The target is a nitroreductase family protein from Muribaculaceae.

Target sequence: MSLGSKKRRPFTELFYDRDFEHPLSPKNRFGLALEMMRLAPSSTNSQPWRAVVADDTVHFYYKPLSKSSVLDCGIGICHFHETEKYQSHNGKFFKATCPPVSHESWKYLYSYKSNS

Starting nanobody, numbered sequentially along the chain: QVQLVESGGGSVQAGGSLRLSCAASGNLDNIVVFGWFRQAPGKEREGVAALALIFGTTYYADSVKGRFTVSLDNAKNTVYLQMNSLKPEDTALYYCAASPWFDSTGVLNESEYDYWGQGTQVTVSA

A model of the two together, with the target as the first chain:
């Protein structure tokens, strides 16, 4: 069997604007940080990270493809965070009690609220 | 709704070691960071160490780097502070703290923490 897919999913298949019905523009204020998340490594190139941007907040989800999916998503969020710090952007992570945006199968993990 | 109980404090000679424990209970669902703080007599409370759960990353005050280690036992919901090469200047009341918000730039700032334990005394004699 192959070592997994070599295809990188496009930005608009992973990241969304306010809800999961509207793809996010790569020109969004979080665009560079989300692009670095998109390029993060993942087990078998599964690319399980998903996100919804609402105003100054990013809500992170993962697609539960395997038991490594949550760890892969964590790596992606780390790339996002390092890119925000590189840009001198500050913010806070939190975990909402309910998924901020409902999805049938994708699992909510953490949120990031920009200070600016 | 979150309770934090520190233990493991005591008296030790300079150069010695102690391990503090912080047992966390209650509704921990939204907790994303734990911190350790200390207050020496006549001084303001200061951040010592922190553990951010989202990344598993640790943060230390310069005065304790290389000597102190923060860790978490998820199964027991217990945060530890291993303190090695203790100095008289480490004498203080040590507090465990927790927060539903994590800001890496303010992680050692007490104003970023919502929940606090009662403290455990550490005394280091010369």
């Amino acid at each position: 069997m192959s070592l997994g897919s070599k295809k990188r999913r496009p930005f608009t298949e992973l990241f969304y604007d306010r809800d999961f019905e509207h793809p996010l523009s790569p020109k969004n204020r979080f665009g560079l940080a989300l692009e670095m998340m998109r390029l993060a490594p993942s087990s078998t190139n599964s690319q399980p990270w998903r996100a919804v941007v609402a105003d100054d907040t990013v809500h992170f989800y993962y697609k539960p493809l395997s038991k490594s999916s949550v760890l892969d998503c964590g790596i992606g969020i780390c790339h996002f965070h390092e890119t925000e710090k590189y840009q001198s952007h500050n913010g806070k992570f939190f975990k909402a009690t309910c998924p901020p945006v409902s999805h049938e199968s994708w699992k909510y993990l953490y949120s990031y609220k920009s200070n600016s | 709704q979150v309770q934090l109980v520190e233990s493991g404090g005591g008296s030790v000679q300079a150069g010695g070691s102690l391990r503090l424990s912080c047992a966390a209970s209650g509704n921990l669902d939204n907790i994303v960071v734990f911190g350790w703080f200390r207050q020496a007599p006549g001084k303001e409370r200061e951040g010592v160490a922190a553990l951010a759960l989202i990344f598993g990353t640790t943060y230390y005050a310069d005065s304790v780097k290389g000597r102190f280690t923060v860790s978490l036992d998820n199964a027991k919901n217990t945060v530890y502070l291993q303190m090695n090469s203790l100095k008289p200047e480490d004498t203080a009341l040590y507090y465990c703290a927790a927060s539903p918000w994590f800001d890496s730039t303010g992680v050692l700032n007490e104003s970023e923490y919502d929940y606090w334990g009662q403290g455990t005394q550490v005394t280091v004699s010369a």

All structures and binding effects described here were computed, not measured.

## Trial 1: S104G

Following S104G, the binder was predicted to bind far more weakly. Ser104, in CDR3, had only grazed the target's His81 and Lys85, yet the variant could not be placed with confidence. Such faint contacts hardly explain the loss; glycine's flexibility may have loosened the loop.

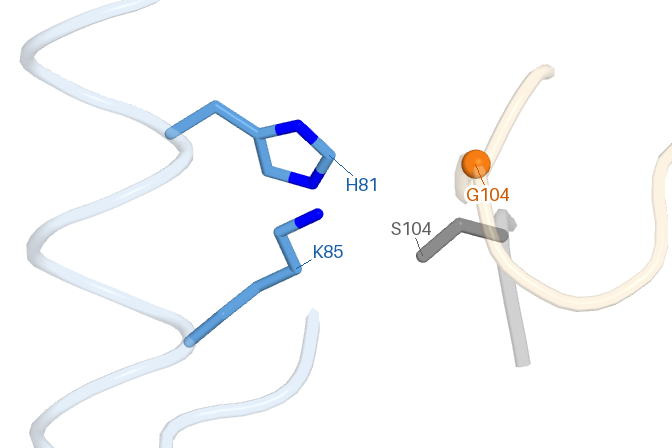
S104G beside target His81 and Lys85, with the old side chain gray, the new one orange and target residues blue. Only one of the repeated predictions is pictured each time, with dashes for its possible hydrogen bonds; the text counts only contacts that most of the models share.

## Trial 2: P100L

From what the model said, P100L likely enhanced binding, and it entered the working design. In CDR3, Pro100 had brushed target Phe93, Phe94 and Lys95, while leucine brushed only the phenylalanines. The benefit may have been indirect, since CDR1's Asn30 gained hydrogen bonds to target Thr97 and the Lys95 backbone.

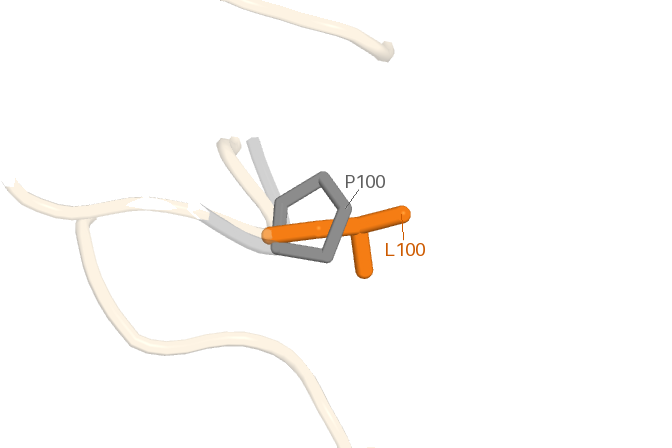
P100L, with no target residue close enough to draw.

## Trial 3: D29N

With D29N, predicted affinity stayed about level with the working design, which kept Asp29. Both side chains at this CDR1 position barely reached target Lys95, so the negative charge probably contributed little.

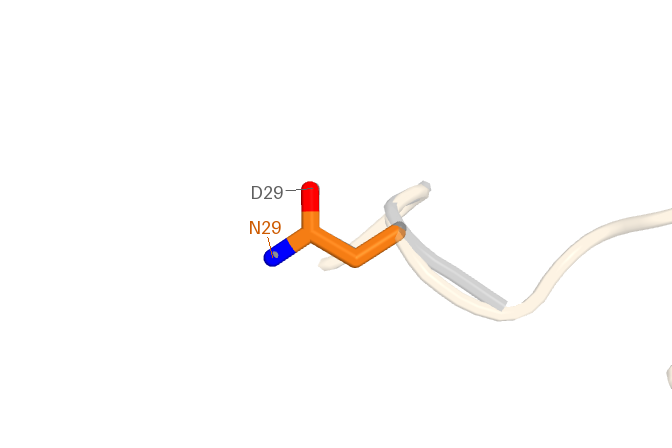
D29N, with no target residue within drawing range.

## Trial 4: G106K

The computed verdict on G106K was a gain, and it was carried forward. Neither glycine nor lysine at this CDR3 position made steady contact with the target, so the contacts leave the improvement unexplained.

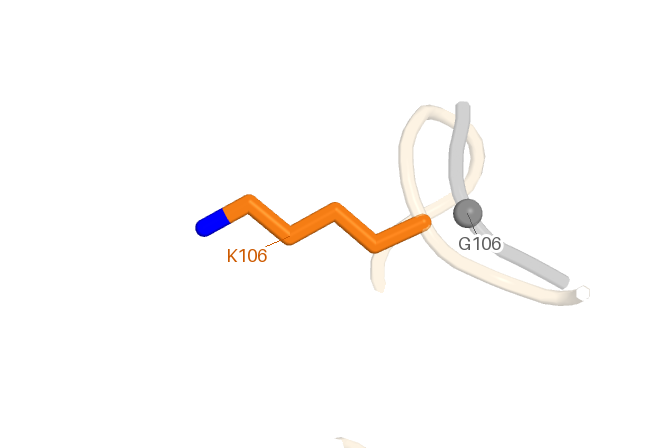
G106K, with no target residue near enough to show.

## Trial 5: W101M, F102H, S104A

Following W101M, F102H and S104A in CDR3, predicted binding was far weaker. Trp101 had rested against target Lys92, Phe94 and Lys113, whereas methionine reached only Lys92. His102 preserved the backbone-to-backbone hydrogen bond with target Phe93 but lost the packing Phe102 had made there. Ala104 merely grazed target His81. Reduced packing is a plausible cause, though no single substitution can be blamed.

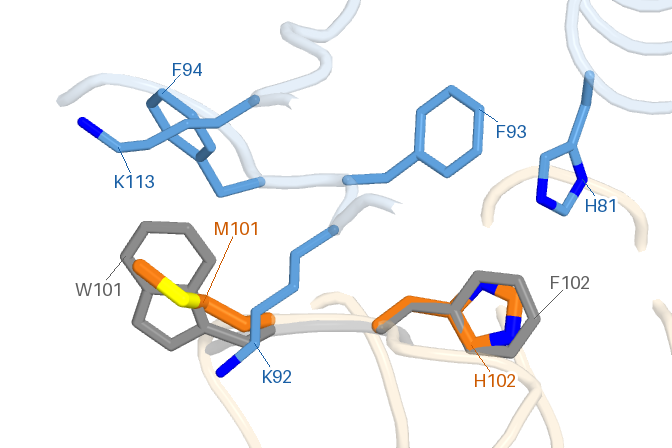
F102H and W101M with target His81, Lys92, Phe93, Phe94 and Lys113.

## Trial 6: L100E, F102L, D103R

The model indicated that L100E, F102L and D103R together greatly diminished binding. It found no reliable placement, leaving no new contacts to read. The substitutions removed the ring that had lain against target Phe93, added a charge near the target's phenylalanines, and reversed the charge beside target Lys92, where Asp103 had packed. Any of these could have hurt.

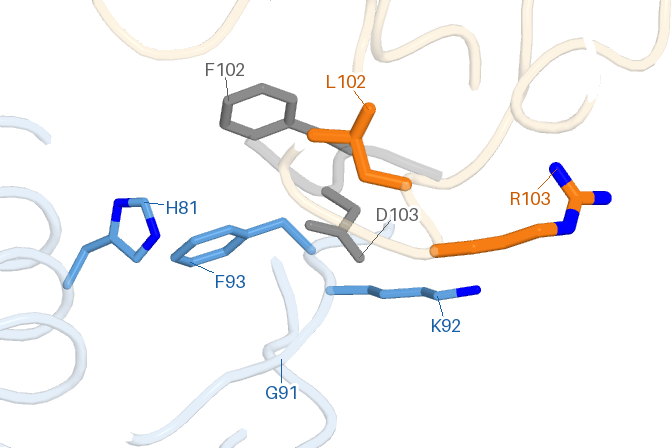
F102L and D103R, laid onto the earlier design's pose, with target His81, Gly91, Lys92 and Phe93.

## Trial 7: L100Y

L100Y lowered predicted affinity, so the working design kept leucine. Tyrosine skimmed target Phe93 and Phe94 as leucine had, and also Lys95. The larger ring gained no firm packing, and these light contacts do not account for the decline.

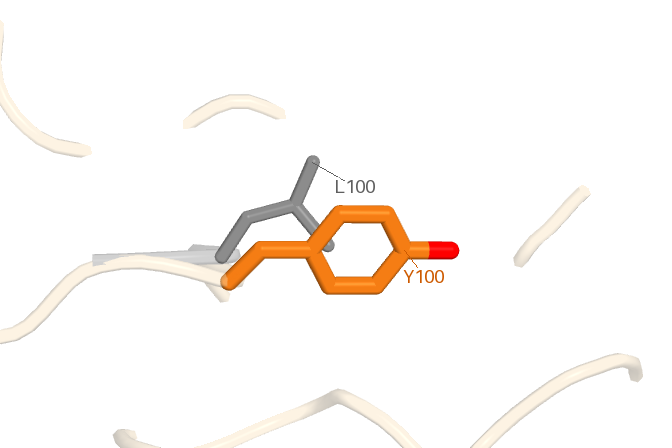
L100Y, with no target residue close enough to draw.

## Trial 8: N30T, W101E, S104E

N30T, W101E and S104E together registered as a predicted gain, and all three joined the working design. Thr30 traded asparagine's hydrogen bonds for packing against target Thr97. Glu101 gave up tryptophan's contacts with target Phe94 and Lys113, but stayed against Lys92 and formed a salt bridge with it. Glu104, where serine had barely made contact, lay against target His81 and formed a salt bridge with Lys85.

Glutamate suits such surroundings because its methylene groups can pack while its carboxylate pairs with a lysine. Charge pairing probably helped, although the three contributions cannot be separated.

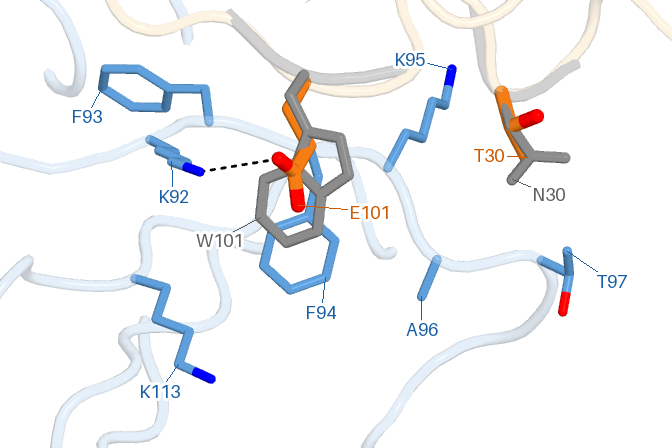
W101E and N30T with target Lys92, Phe93, Phe94, Lys95, Ala96, Thr97 and Lys113.

## Trial 9: V32Y

After V32Y, the binder was expected to bind far more weakly. In CDR1, Val32 had nestled against target Phe94 and Tyr110. Tyrosine kept both and added Lys95, while binder Glu104 gained packing on target Lys85. However, binder Thr30 and Glu101 lost their packing on target Thr97 and Lys92, respectively. The bulky ring may have shifted the surrounding interface.

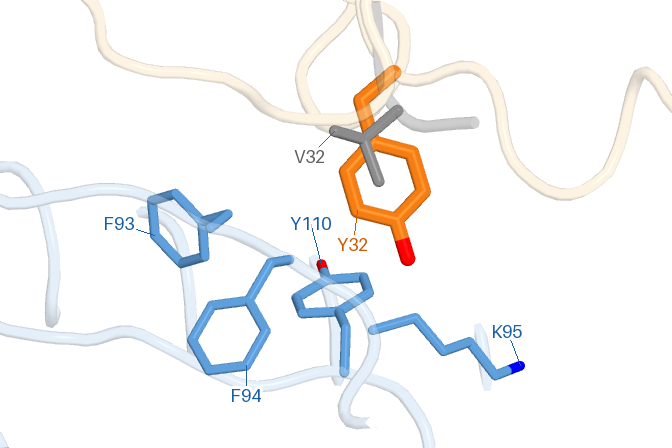
V32Y with target Phe93, Phe94, Lys95 and Tyr110.

## Trial 10: V32I, E101S, F102V

According to the model, V32I, E101S and F102V sharply diminished binding. Ile32 kept target Phe94 but exchanged Tyr110 for Phe93. Ser101 lost the salt bridge and packing with target Lys92. Val102 held the backbone hydrogen bond to Phe93 without packing there, and CDR2's Phe55 lost its hold on target His81. As in trial 5, the backbone bond survived in a much poorer variant, suggesting that it was not sufficient alone.

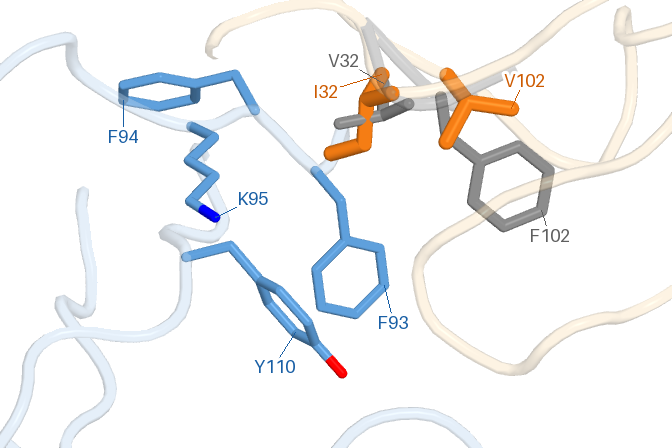
V32I and F102V with target Phe93, Phe94, Lys95 and Tyr110.

## Trial 11: L53I

L53I neither clearly raised nor lowered predicted affinity, and Leu53 stayed. Both isomers at this CDR2 position only brushed target Tyr110, so moving the side chain's branch probably altered little at the interface.

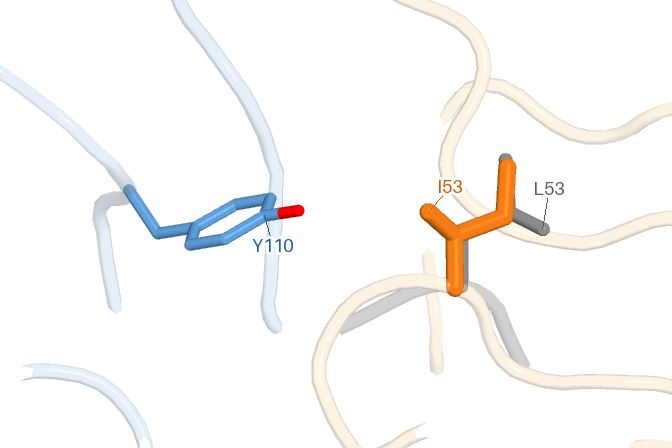
L53I beside target Tyr110.

## Trial 12: D103E

The computed verdict on D103E was neutral, and the working design retained Asp103. The longer glutamate still rested on target Lys92 and added a hydrogen bond to target Asn115. A new polar bond must displace bonds to water, which may be why it brought no evident benefit.

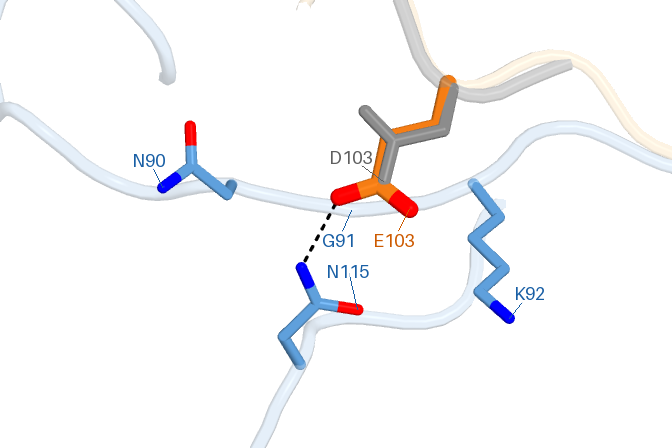
D103E with target Asn90, Gly91, Lys92 and Asn115.

## Trial 13: V32I, F55W, E104P

Following V32I, F55W and E104P, modelled binding was far weaker. Ile32 added target Phe93 to valine's contacts. Trp55 retained phenylalanine's packing against target Ile77, Cys78, His81 and Phe93, and also touched Gly74 and hydrogen-bonded to its backbone. Pro104 lay against His81 and Phe93 but lost the salt bridge to target Lys85. Extra contacts thus did not ensure a better prediction, though this trial could not single out a cause.

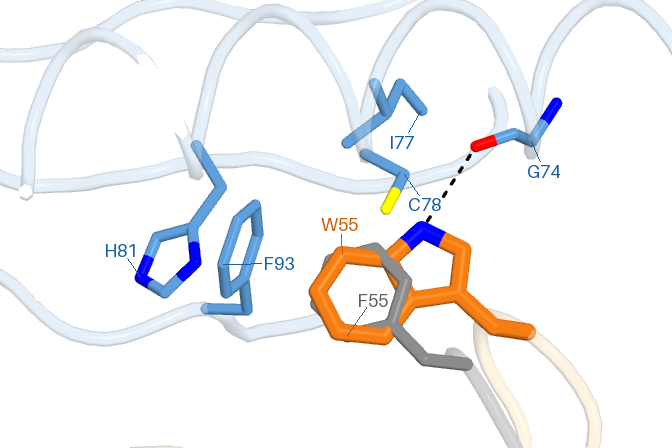
F55W with target Gly74, Ile77, Cys78, His81 and Phe93.

## Trial 14: D29Q, F55S, F102M

From the model's output, D29Q, F55S and F102M likely weakened binding severely. No dependable binding arrangement emerged. Asp29 had been peripheral, but Phe55 and Phe102 had both pressed against target Phe93, with Phe55 also covering the neighboring helix. Losing both rings is the likeliest explanation, though neither was tested alone.

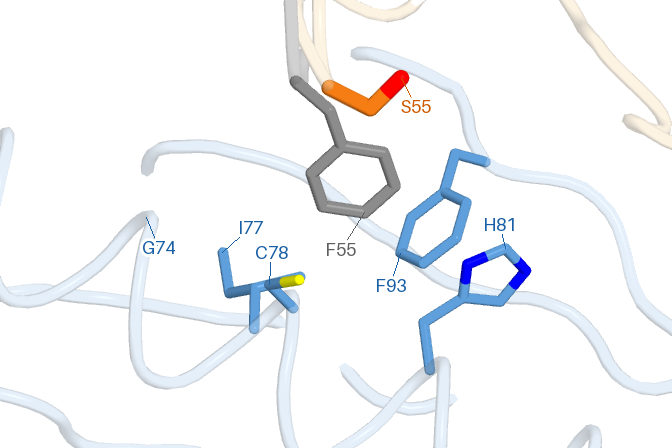
F55S, laid onto the earlier design's pose, with target Gly74, Ile77, Cys78, His81 and Phe93.

## Trial 15: E104P

E104P alone lowered predicted affinity greatly. Proline only skimmed target His81 and Gly91, giving up glutamate's packing on His81 and its salt bridge to Lys85. It also constrains the backbone, so loop shape may have suffered too. This substitution could account for the drop in trial 13, which leaves the effects of Ile32 and Trp55 unresolved.

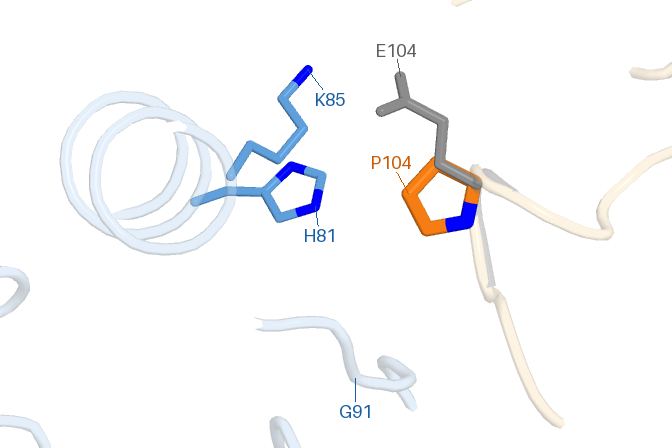
E104P with target His81, Lys85 and Gly91.

## Trial 16: D29S

D29S came out as neutral in the prediction and was not adopted. Serine, like aspartate and asparagine, hardly reached target Lys95, consistent with a tolerant position at the edge of the interface.

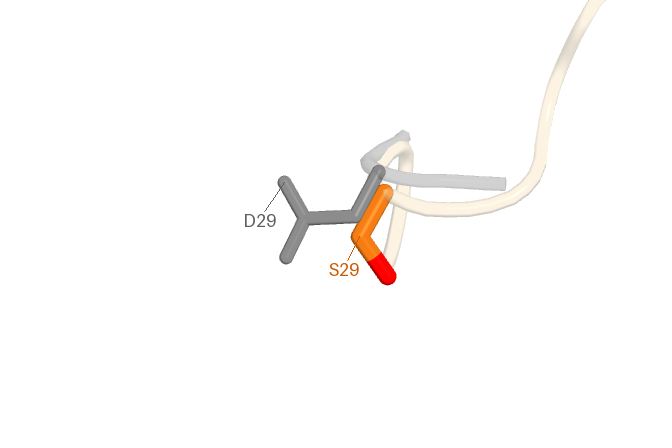
D29S, with no target residue near enough to show.

## What the predictions favor

The best design overall came from trial 8 and carried N30T, P100L, W101E, S104E and G106K. It was predicted to bind far better than the starting nanobody, with a confidently modelled interface.

Final sequence: QVQLVESGGGSVQAGGSLRLSCAASGNLDTIVVFGWFRQAPGKEREGVAALALIFGTTYYADSVKGRFTVSLDNAKNTVYLQMNSLKPEDTALYYCAASLEFDETKVLNESEYDYWGQGTQVTVSA

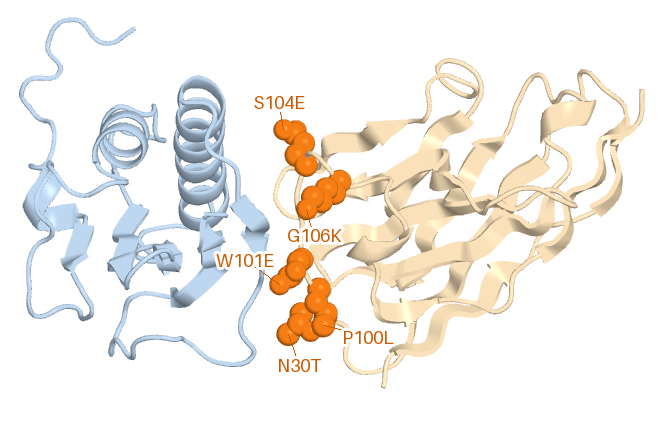
The whole final complex, with the target pale blue, the binder pale orange and side chains that differ from the start as orange spheres.

The predictions favor a hydrophobic center around target Phe93, Phe94 and Tyr110. On the binder, that meant a compact valine at 32, isoleucine at 54 (never varied), and phenylalanines at 55 and 102. Phe55 also covered the target helix at Ile77, Cys78 and His81, while Phe102 combined ring packing with a backbone hydrogen bond to Phe93.

Around this center, they favor acidic side chains facing the target's lysines: Glu101 and either aspartate or glutamate at 103 by Lys92, and Glu104 by Lys85. Binder Thr30 added packing on target Thr97. Leu100 and Lys106 each helped in the model despite little or no direct contact, and positions 29 and 53 tolerated the modest substitutions tried.

The predictions argue against glycine or proline at binder position 104 and tyrosine at 32 or 100. They also caution against replacing Phe55 or Phe102 with smaller side chains, or placing a positive charge at 103, although that evidence came only from combined substitutions.